**Interviewer:** What is the target, and where does the binder sit?

**Designer:** It is a Rap1a immunity protein domain-containing protein from Methylobacteriaceae. A 94-residue minibinder sits against a mostly helical patch with aromatic, aliphatic and positively charged side chains. All structures and binding outcomes here are computational estimates, not measurements.

**Interviewer:** The target sequence is: MMKPTAALLFLGLAVPAQAQVTKIVGIGASPCSRFNQDIGEAPAKERDYLAWAQGFMSGALIRAPEGVDGGLDLTPSSMPLNAQADFLRSFCTKRPDLDFMDAVHALYRHLRTLQTL

The starting binder is: MSKEELELLKKNREEVKDLPDKDIVYKFFDLAEKYGIEMKYLGIIYKAYKKAKETGNEKILKNALEVARDMAGIEEDDPEYEKDVADILDKFRQ

The two are predicted to dock like this:
């Protein structure tokens, strides 16, 4: 059974049982292993990944059903961009087999959790 | 989990032994030791527990446990982790 990680953020594009997969595009479609290699070789590349992450989360917020994640702050003072970068690096270190988008999804859930505290 | 973090967990268990909610806090420490959950996510679990208790909304605690799962590198549907989370939520409801 494949994890529908990528498809969970595209509401209304339900994967029919079995073979349909939603393709994510851009640098965030890279495996975490690629992200790890890229920032190890050229740390400045992290900005491209962070920009993609912000765009992805902004898109998820815009598409959220009314009343879901309303008012969620994607740049809270409790988790500034450098802390978000640390989060993404930590996720991809633990799971180089997953995609960078999976790390961004985890970050989005983390931001939701922090706002409720 | 580093040797230093394990010693801190041991010290923290002793410090909470007289608290009225010590039993659920011990489950958080057990979870962190078992799965190698970093101390910062253990701290978030504790804060989420306090907020869930204050508001009556256990989803706050559940969400924090799921983030800790992710950051420990554990699969989303890992049955052992799901069982341990269920035990925590059962204790929370008591």
């Amino acid at each position: 059974m494949m994890k529908p990680t990528a498809a969970l953020l595209f509401l209304g594009l339900a994967v029919p049982a079995q073979a349909q997969v939603t393709k994510i595009v851009g640098i965030g479609a890279s495996p975490c292993s690629r992200f790890n290699q890229d920032i190890g070789e050229a740390p400045a590349k992290e900005r491209d990944y962070l920009a993609w992450a912000q765009g992805f989360m902004s898109g998820a917020l815009i598409r959220a059903p009314e009343g879901v994640d309303g008012g969620l702050d994607l740049t809270p003072s409790s988790m500034p961009l450098n802390a978000q970068a640390d989060f993404l690096r930590s996720f991809c270190t633990k799971r180089p087999d997953l995609d960078f988008m999976d790390a961004v999804h985890a970050l989005y859930r983390h931001l939701r959790t922090l706002q409720t505290l | 989990m580093s040797k230093e973090e394990l010693e801190l967990l041991k010290k923290n268990r002793e410090e909470v032994k007289d608290l009225p909610d010590k039993d659920i806090v011990y489950k958080f420490f057990d979870l962190a030791e078992k799965y190698g959950i970093e101390m910062k996510y253990l701290g978030i679990i504790y804060k989420a527990y306090k907020k869930a208790k204050e508001t009556g909304n256990e989803k706050i605690l559940k969400n924090a446990l799921e983030v800790a799962r992710d950051m420990a590198g554990i699969e989303e549907d890992d049955p052992e982790y799901e069982k341990d989370v269920a035990d925590i939520l059962d204790k929370f409801r008591q």

Each design is compared with the best so far, the reference. What does Val67Ser do?

**Designer:** Binder Val67, in helix 4, rests against target Phe87, Arg109 and His110. With serine, predicted binding is weaker. It hydrogen-bonds to His110 and contacts shift elsewhere, but in this setting that apparently does not repay the lost packing.

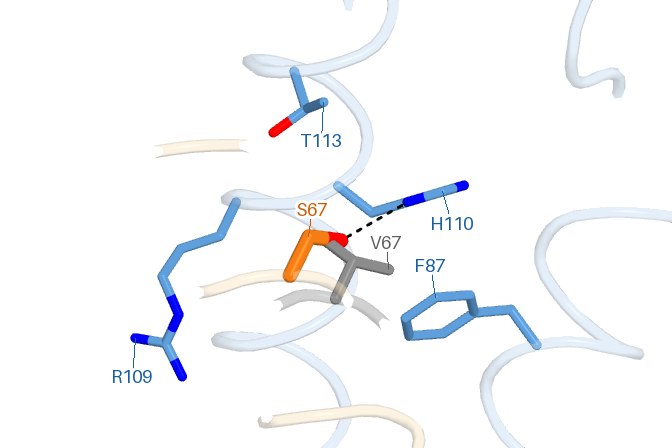
Val67Ser beside target Phe87, Arg109, His110 and Thr113, with the old side chain gray, the new one orange and target residues blue. Each close-up shows one of several predicted models, with close polar atoms joined by dashes; the description keeps to bonds found in a majority of the models.

**Interviewer:** And Tyr41Leu?

**Designer:** Binder Tyr41, in helix 3, lies against target Phe87 and His110. The design is predicted to bind far worse. No reliable pose emerges, but leucine may lack the reach and flat face needed to meet those rings.

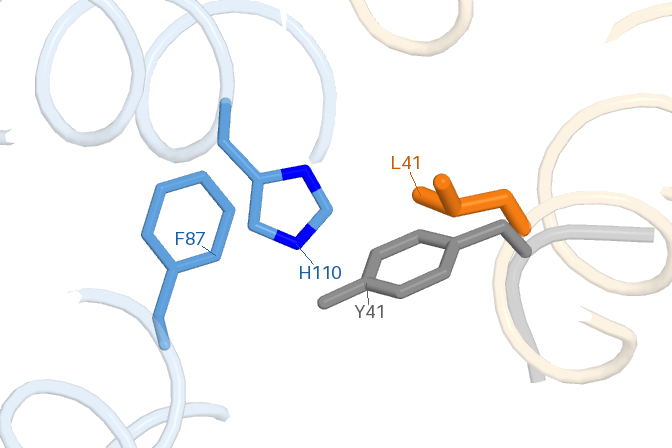
Tyr41Leu with target Phe87 and His110.

**Interviewer:** What about Met71Leu?

**Designer:** Binder Met71, in helix 4, nestles against target Phe87, Ser90 and Phe91. Predicted binding is much weaker, and the binder's placement is uncertain. Leucine is also hydrophobic, so its shorter, branched shape is the likely problem.

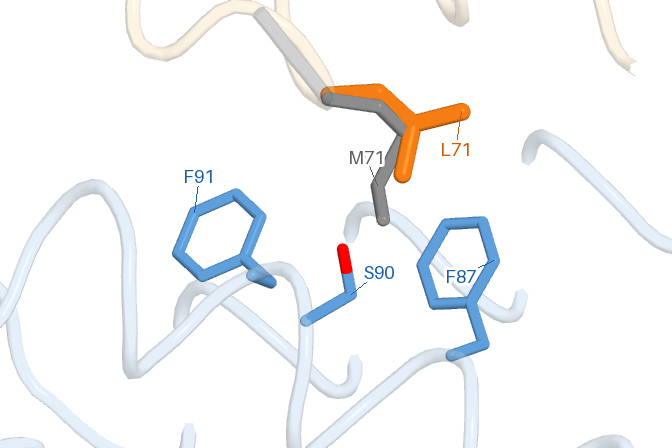
Met71Leu with target Phe87, Ser90 and Phe91.

**Interviewer:** How does Lys51Gln fare?

**Designer:** Binder Lys51, in helix 3, touches target Thr116 and Leu117. This design is predicted to bind far worse and has no dependable pose. Lysine's long hydrocarbon stem may supply packing that glutamine cannot.

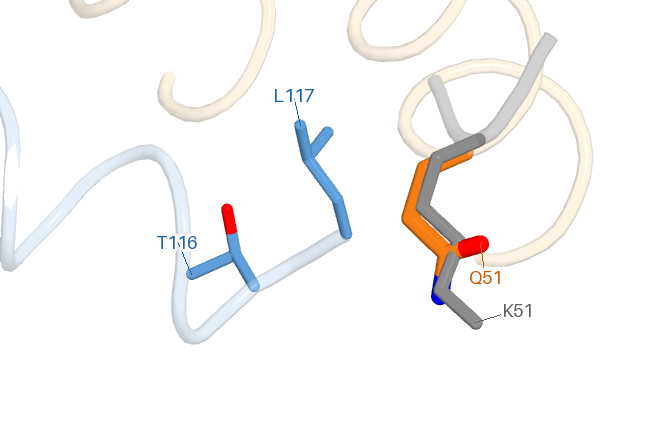
Lys51Gln with target Thr116 and Leu117.

**Interviewer:** And Met71Tyr?

**Designer:** This again replaces the methionine lying on target Phe87, Ser90 and Phe91. Predicted binding is far weaker, with no trustworthy arrangement. Taken with leucine, it suggests that this patch suits a slender, flexible chain.

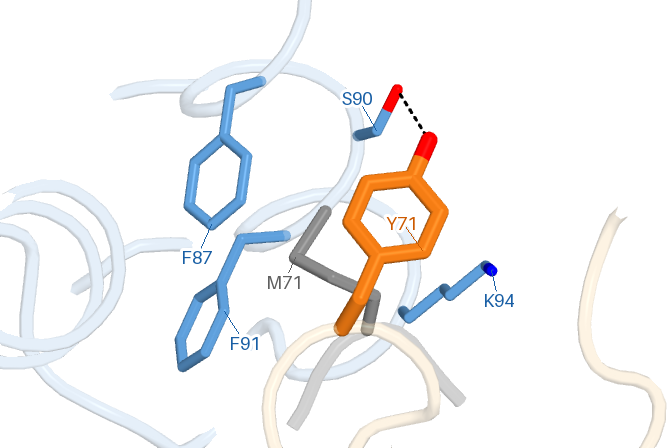
Met71Tyr with target Phe87, Ser90, Phe91 and Lys94.

**Interviewer:** What happens with Ala86Lys?

**Designer:** Binder Ala86, in helix 5, has no consistent contact with the target. Predicted binding is essentially unchanged. Lysine makes none either, which probably explains it. The starting design remains the reference.

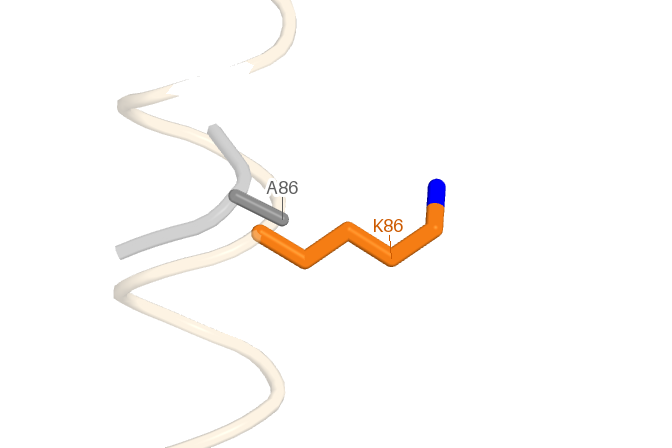
Ala86Lys, with no target residue near enough to draw.

**Interviewer:** And Tyr46Ile?

**Designer:** Binder Tyr46, in helix 3, also lacks a lasting target contact. The design is predicted to bind better and becomes the reference. Isoleucine stays off the interface too, so the contacts do not explain the gain.

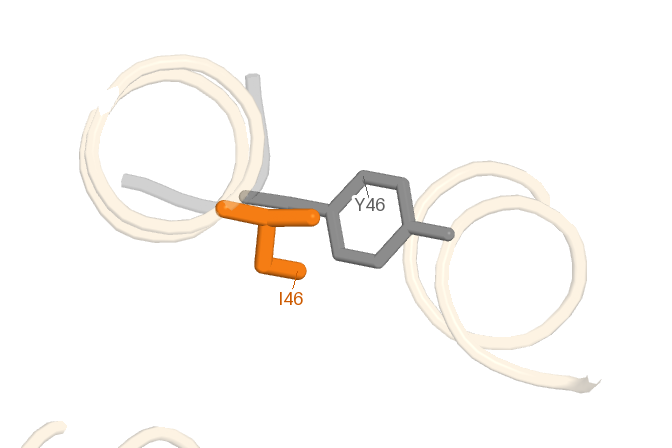
Tyr46Ile, with no target residue close enough to show.

**Interviewer:** With Ile46 carried forward, what does Ile44Leu do?

**Designer:** Binder Ile44, in helix 3, meets target Leu114. Predicted binding stays about the same, so the change is not kept. Leucine meets target His110 and Thr113 instead, while binder Tyr41 loses His110, which looks like an even trade.

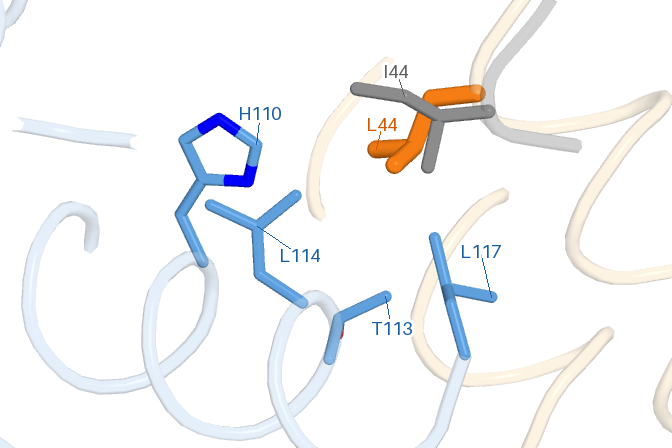
Ile44Leu with target His110, Thr113, Leu114 and Leu117.

**Interviewer:** What about Ala48Trp?

**Designer:** Binder Ala48, in helix 3, only grazes target Leu117. With tryptophan, the design is predicted to bind much worse and cannot be placed reliably. The large ring probably has too little room.

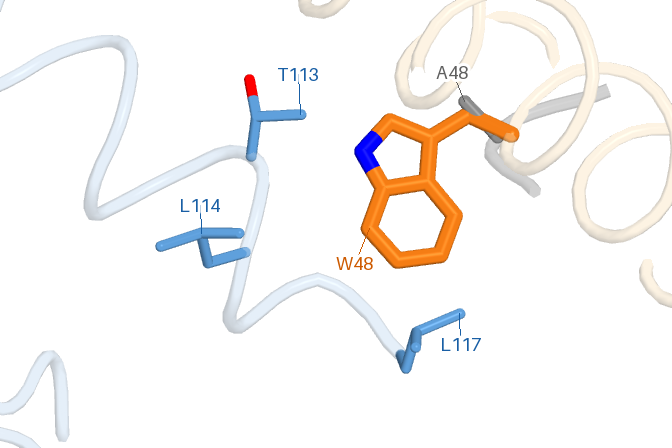
Ala48Trp with target Thr113, Leu114 and Leu117.

**Interviewer:** And Val67Tyr together with Gly73Glu?

**Designer:** In the reference, binder Val67 contacts target Arg109 and His110, while Gly73, in a binder loop, brushes target Lys94 and Arg95. Predicted binding is far weaker, without a credible pose. Tyrosine could crowd the interface, or losing glycine could strain the loop; neither change can be singled out.

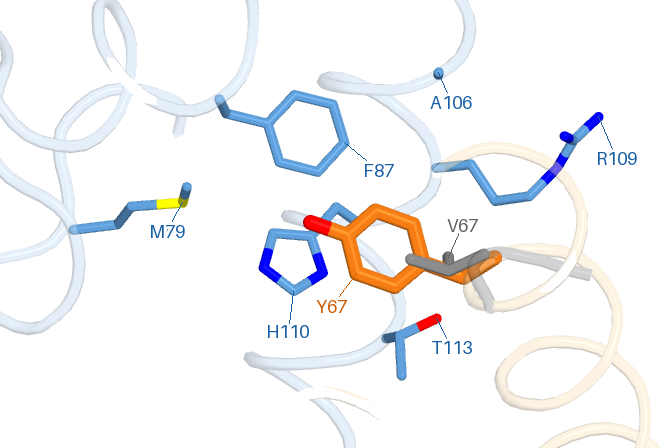
Val67Tyr laid onto the earlier design's pose, with target Met79, Phe87, Ala106, Arg109, His110 and Thr113.

**Interviewer:** How does Glu38Trp fare?

**Designer:** Binder Glu38, in a loop, forms a salt bridge with target Lys94. The design is predicted to bind worse. Tryptophan lies against that lysine, but the packing seems a poor substitute for paired charges.

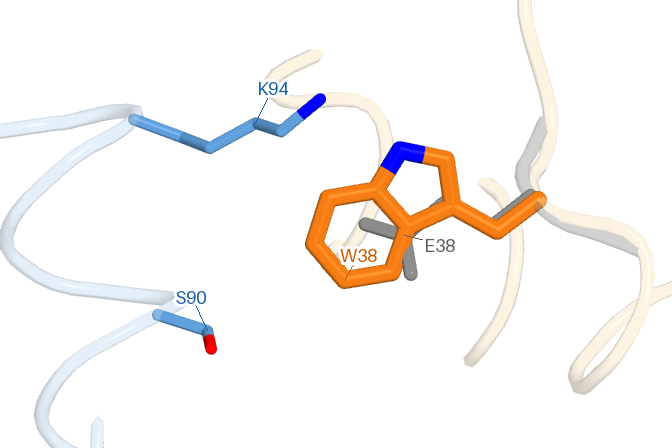
Glu38Trp with target Ser90 and Lys94.

**Interviewer:** What does Asn63Gln do?

**Designer:** Binder Asn63, in helix 4, scarcely reaches target Arg109, Arg112 and Thr113. Predicted binding is about level, and the reference stands. Glutamine leans on Arg112, but binder Glu66 loses its salt bridge to Arg109 and binder Val67 its packing there, perhaps cancelling the benefit.

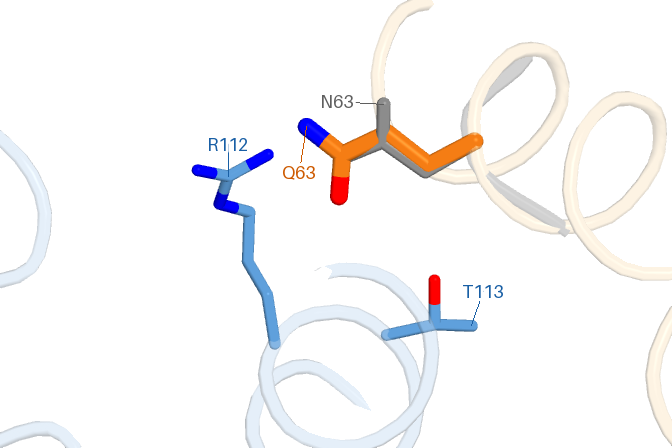
Asn63Gln with target Arg112 and Thr113.

**Interviewer:** And Ala72Ser?

**Designer:** Binder Ala72, in helix 4, just skims target Lys94. The design is predicted to bind about equally well and is not kept. Serine makes the same faint contact, so its hydroxyl seems to add little.

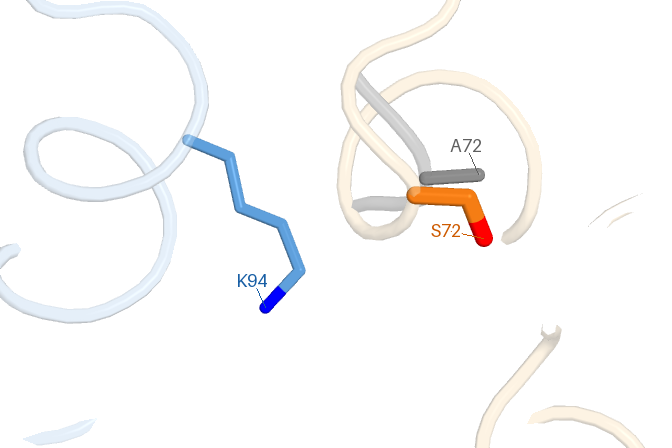
Ala72Ser with target Lys94.

**Interviewer:** What about Asn63Met?

**Designer:** This replaces the same asparagine, with its marginal contacts to target Arg109, Arg112 and Thr113. Predicted binding is stronger, making this the reference. Methionine settles against Arg112 and Thr113. Binder Met71 also gains a backbone hydrogen bond to target Lys94, although binder Val67 loses Arg109 and binder Glu75 nears the like-charged target Asp97. A flexible nonpolar chain probably covers the arginine stem and threonine better than either amide does.

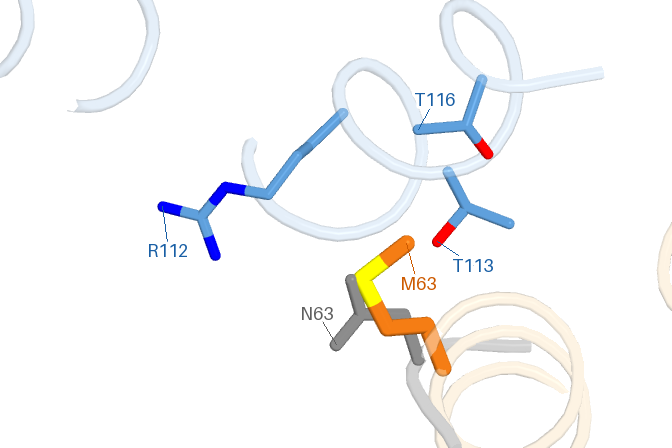
Asn63Met with target Arg112, Thr113 and Thr116.

**Interviewer:** With Ile46 and Met63 in place, what does Val67Ser do?

**Designer:** Binder Val67 now rests only on target His110. Predicted binding hardly moves, so valine stays. Serine hydrogen-bonds to target His110 and Thr113, binder Met63 gains a backbone hydrogen bond to Thr113, and binder Lys51 loses target Thr116. Valine has less packing to give up than at the start, which may be why serine is now tolerated.

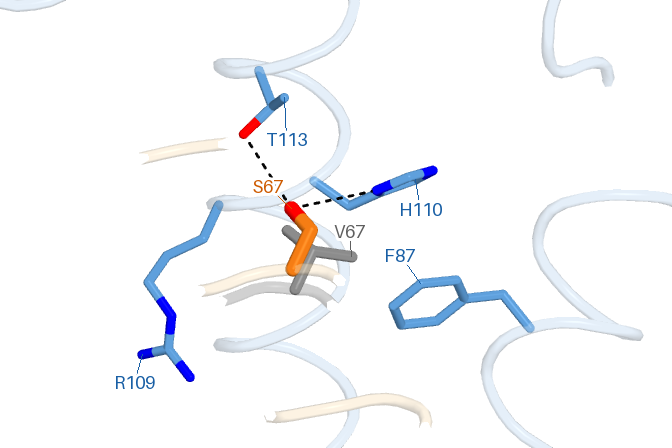
Val67Ser with target Phe87, Arg109, His110 and Thr113.

**Interviewer:** And Ile44Leu together with Val67Ser?

**Designer:** Binder Ile44 and Val67 touch target Leu114 and His110, respectively. This design is predicted to bind better and becomes the reference. Leu44 sits against target Thr113 and Ser67 hydrogen-bonds to His110, while binder Lys51 again loses target Thr116. Neither change helps alone, so they may fit this surface jointly. However, the design with Ile44Leu alone lacks Met63, which could also matter.

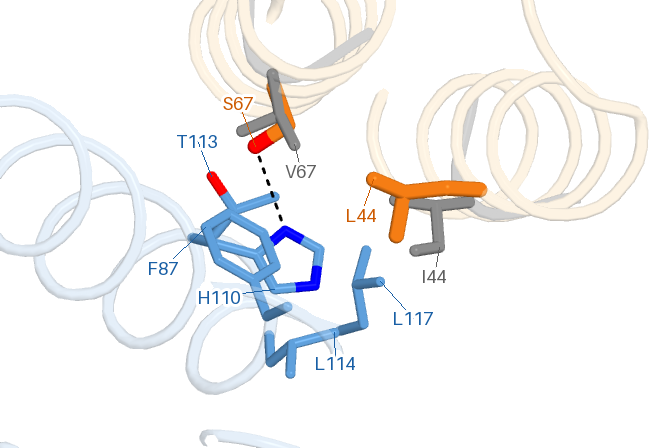
Ile44Leu and Val67Ser with target Phe87, His110, Thr113, Leu114 and Leu117.

**Interviewer:** How does Lys51Phe fare?

**Designer:** Binder Lys51 still lies along target Leu117. Predicted binding is much weaker. The binder adopts a different pose, with phenylalanine against target Met101, His105 and Tyr108. Since glutamine also fares poorly, lysine's flexible length, its charge or both may support the original placement.

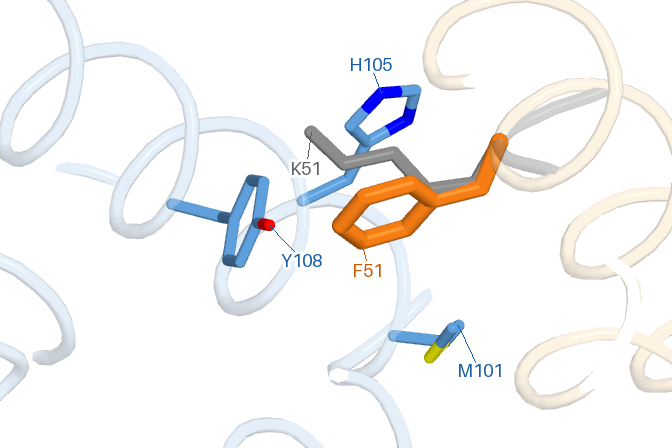
Lys51Phe, with the old binder laid onto the new pose, beside target Met101, His105 and Tyr108.

**Interviewer:** Which design is best overall?

**Designer:** The one carrying Ile44Leu, Tyr46Ile, Asn63Met and Val67Ser. It is predicted to bind far better than the start, and its interface is modelled with confidence.

Its sequence is: MSKEELELLKKNREEVKDLPDKDIVYKFFDLAEKYGIEMKYLGLIIKAYKKAKETGNEKILKMALESARDMAGIEEDDPEYEKDVADILDKFRQ

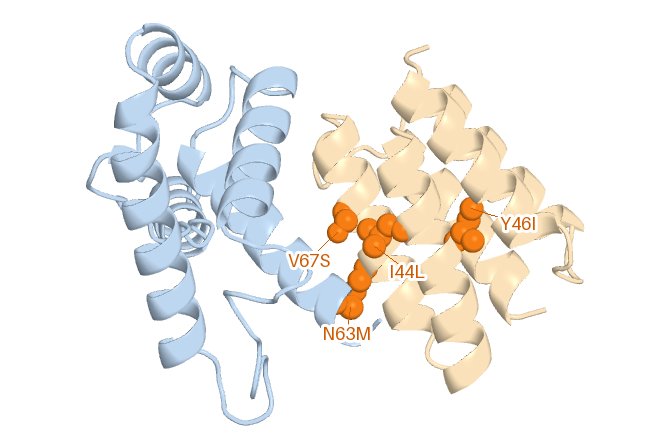
The whole final complex, with the target pale blue, the binder pale orange and side chains that differ from the start as orange spheres.

**Interviewer:** So what does this target want from a binder?

**Designer:** The predictions favor flexible methionines on binder helix 4: Met71 against target Phe87, Ser90 and Phe91, and Met63 across target Arg112, Thr113 and Thr116. On helix 3, they favor aromatic Tyr41 at target His110, long Lys51 at target Leu117, and a small residue at 48. Binder Ser67, hydrogen-bonded to His110, is favored when paired with Leu44 in the presence of Met63. Binder Ile46 helps without a steady contact.

Acidic binder residues complement the target's positive charges: Glu38 pairs with Lys94, Glu75 with Arg95, and Asp70 and Glu76 with Arg109, though only Glu38 is probed by a change.

The predictions argue against leucine or tyrosine at binder position 71, leucine at 41, glutamine or phenylalanine at 51, and tryptophan at 38 or 48. They favor side chains that match the local shape and charge over those that simply add hydrophobic bulk.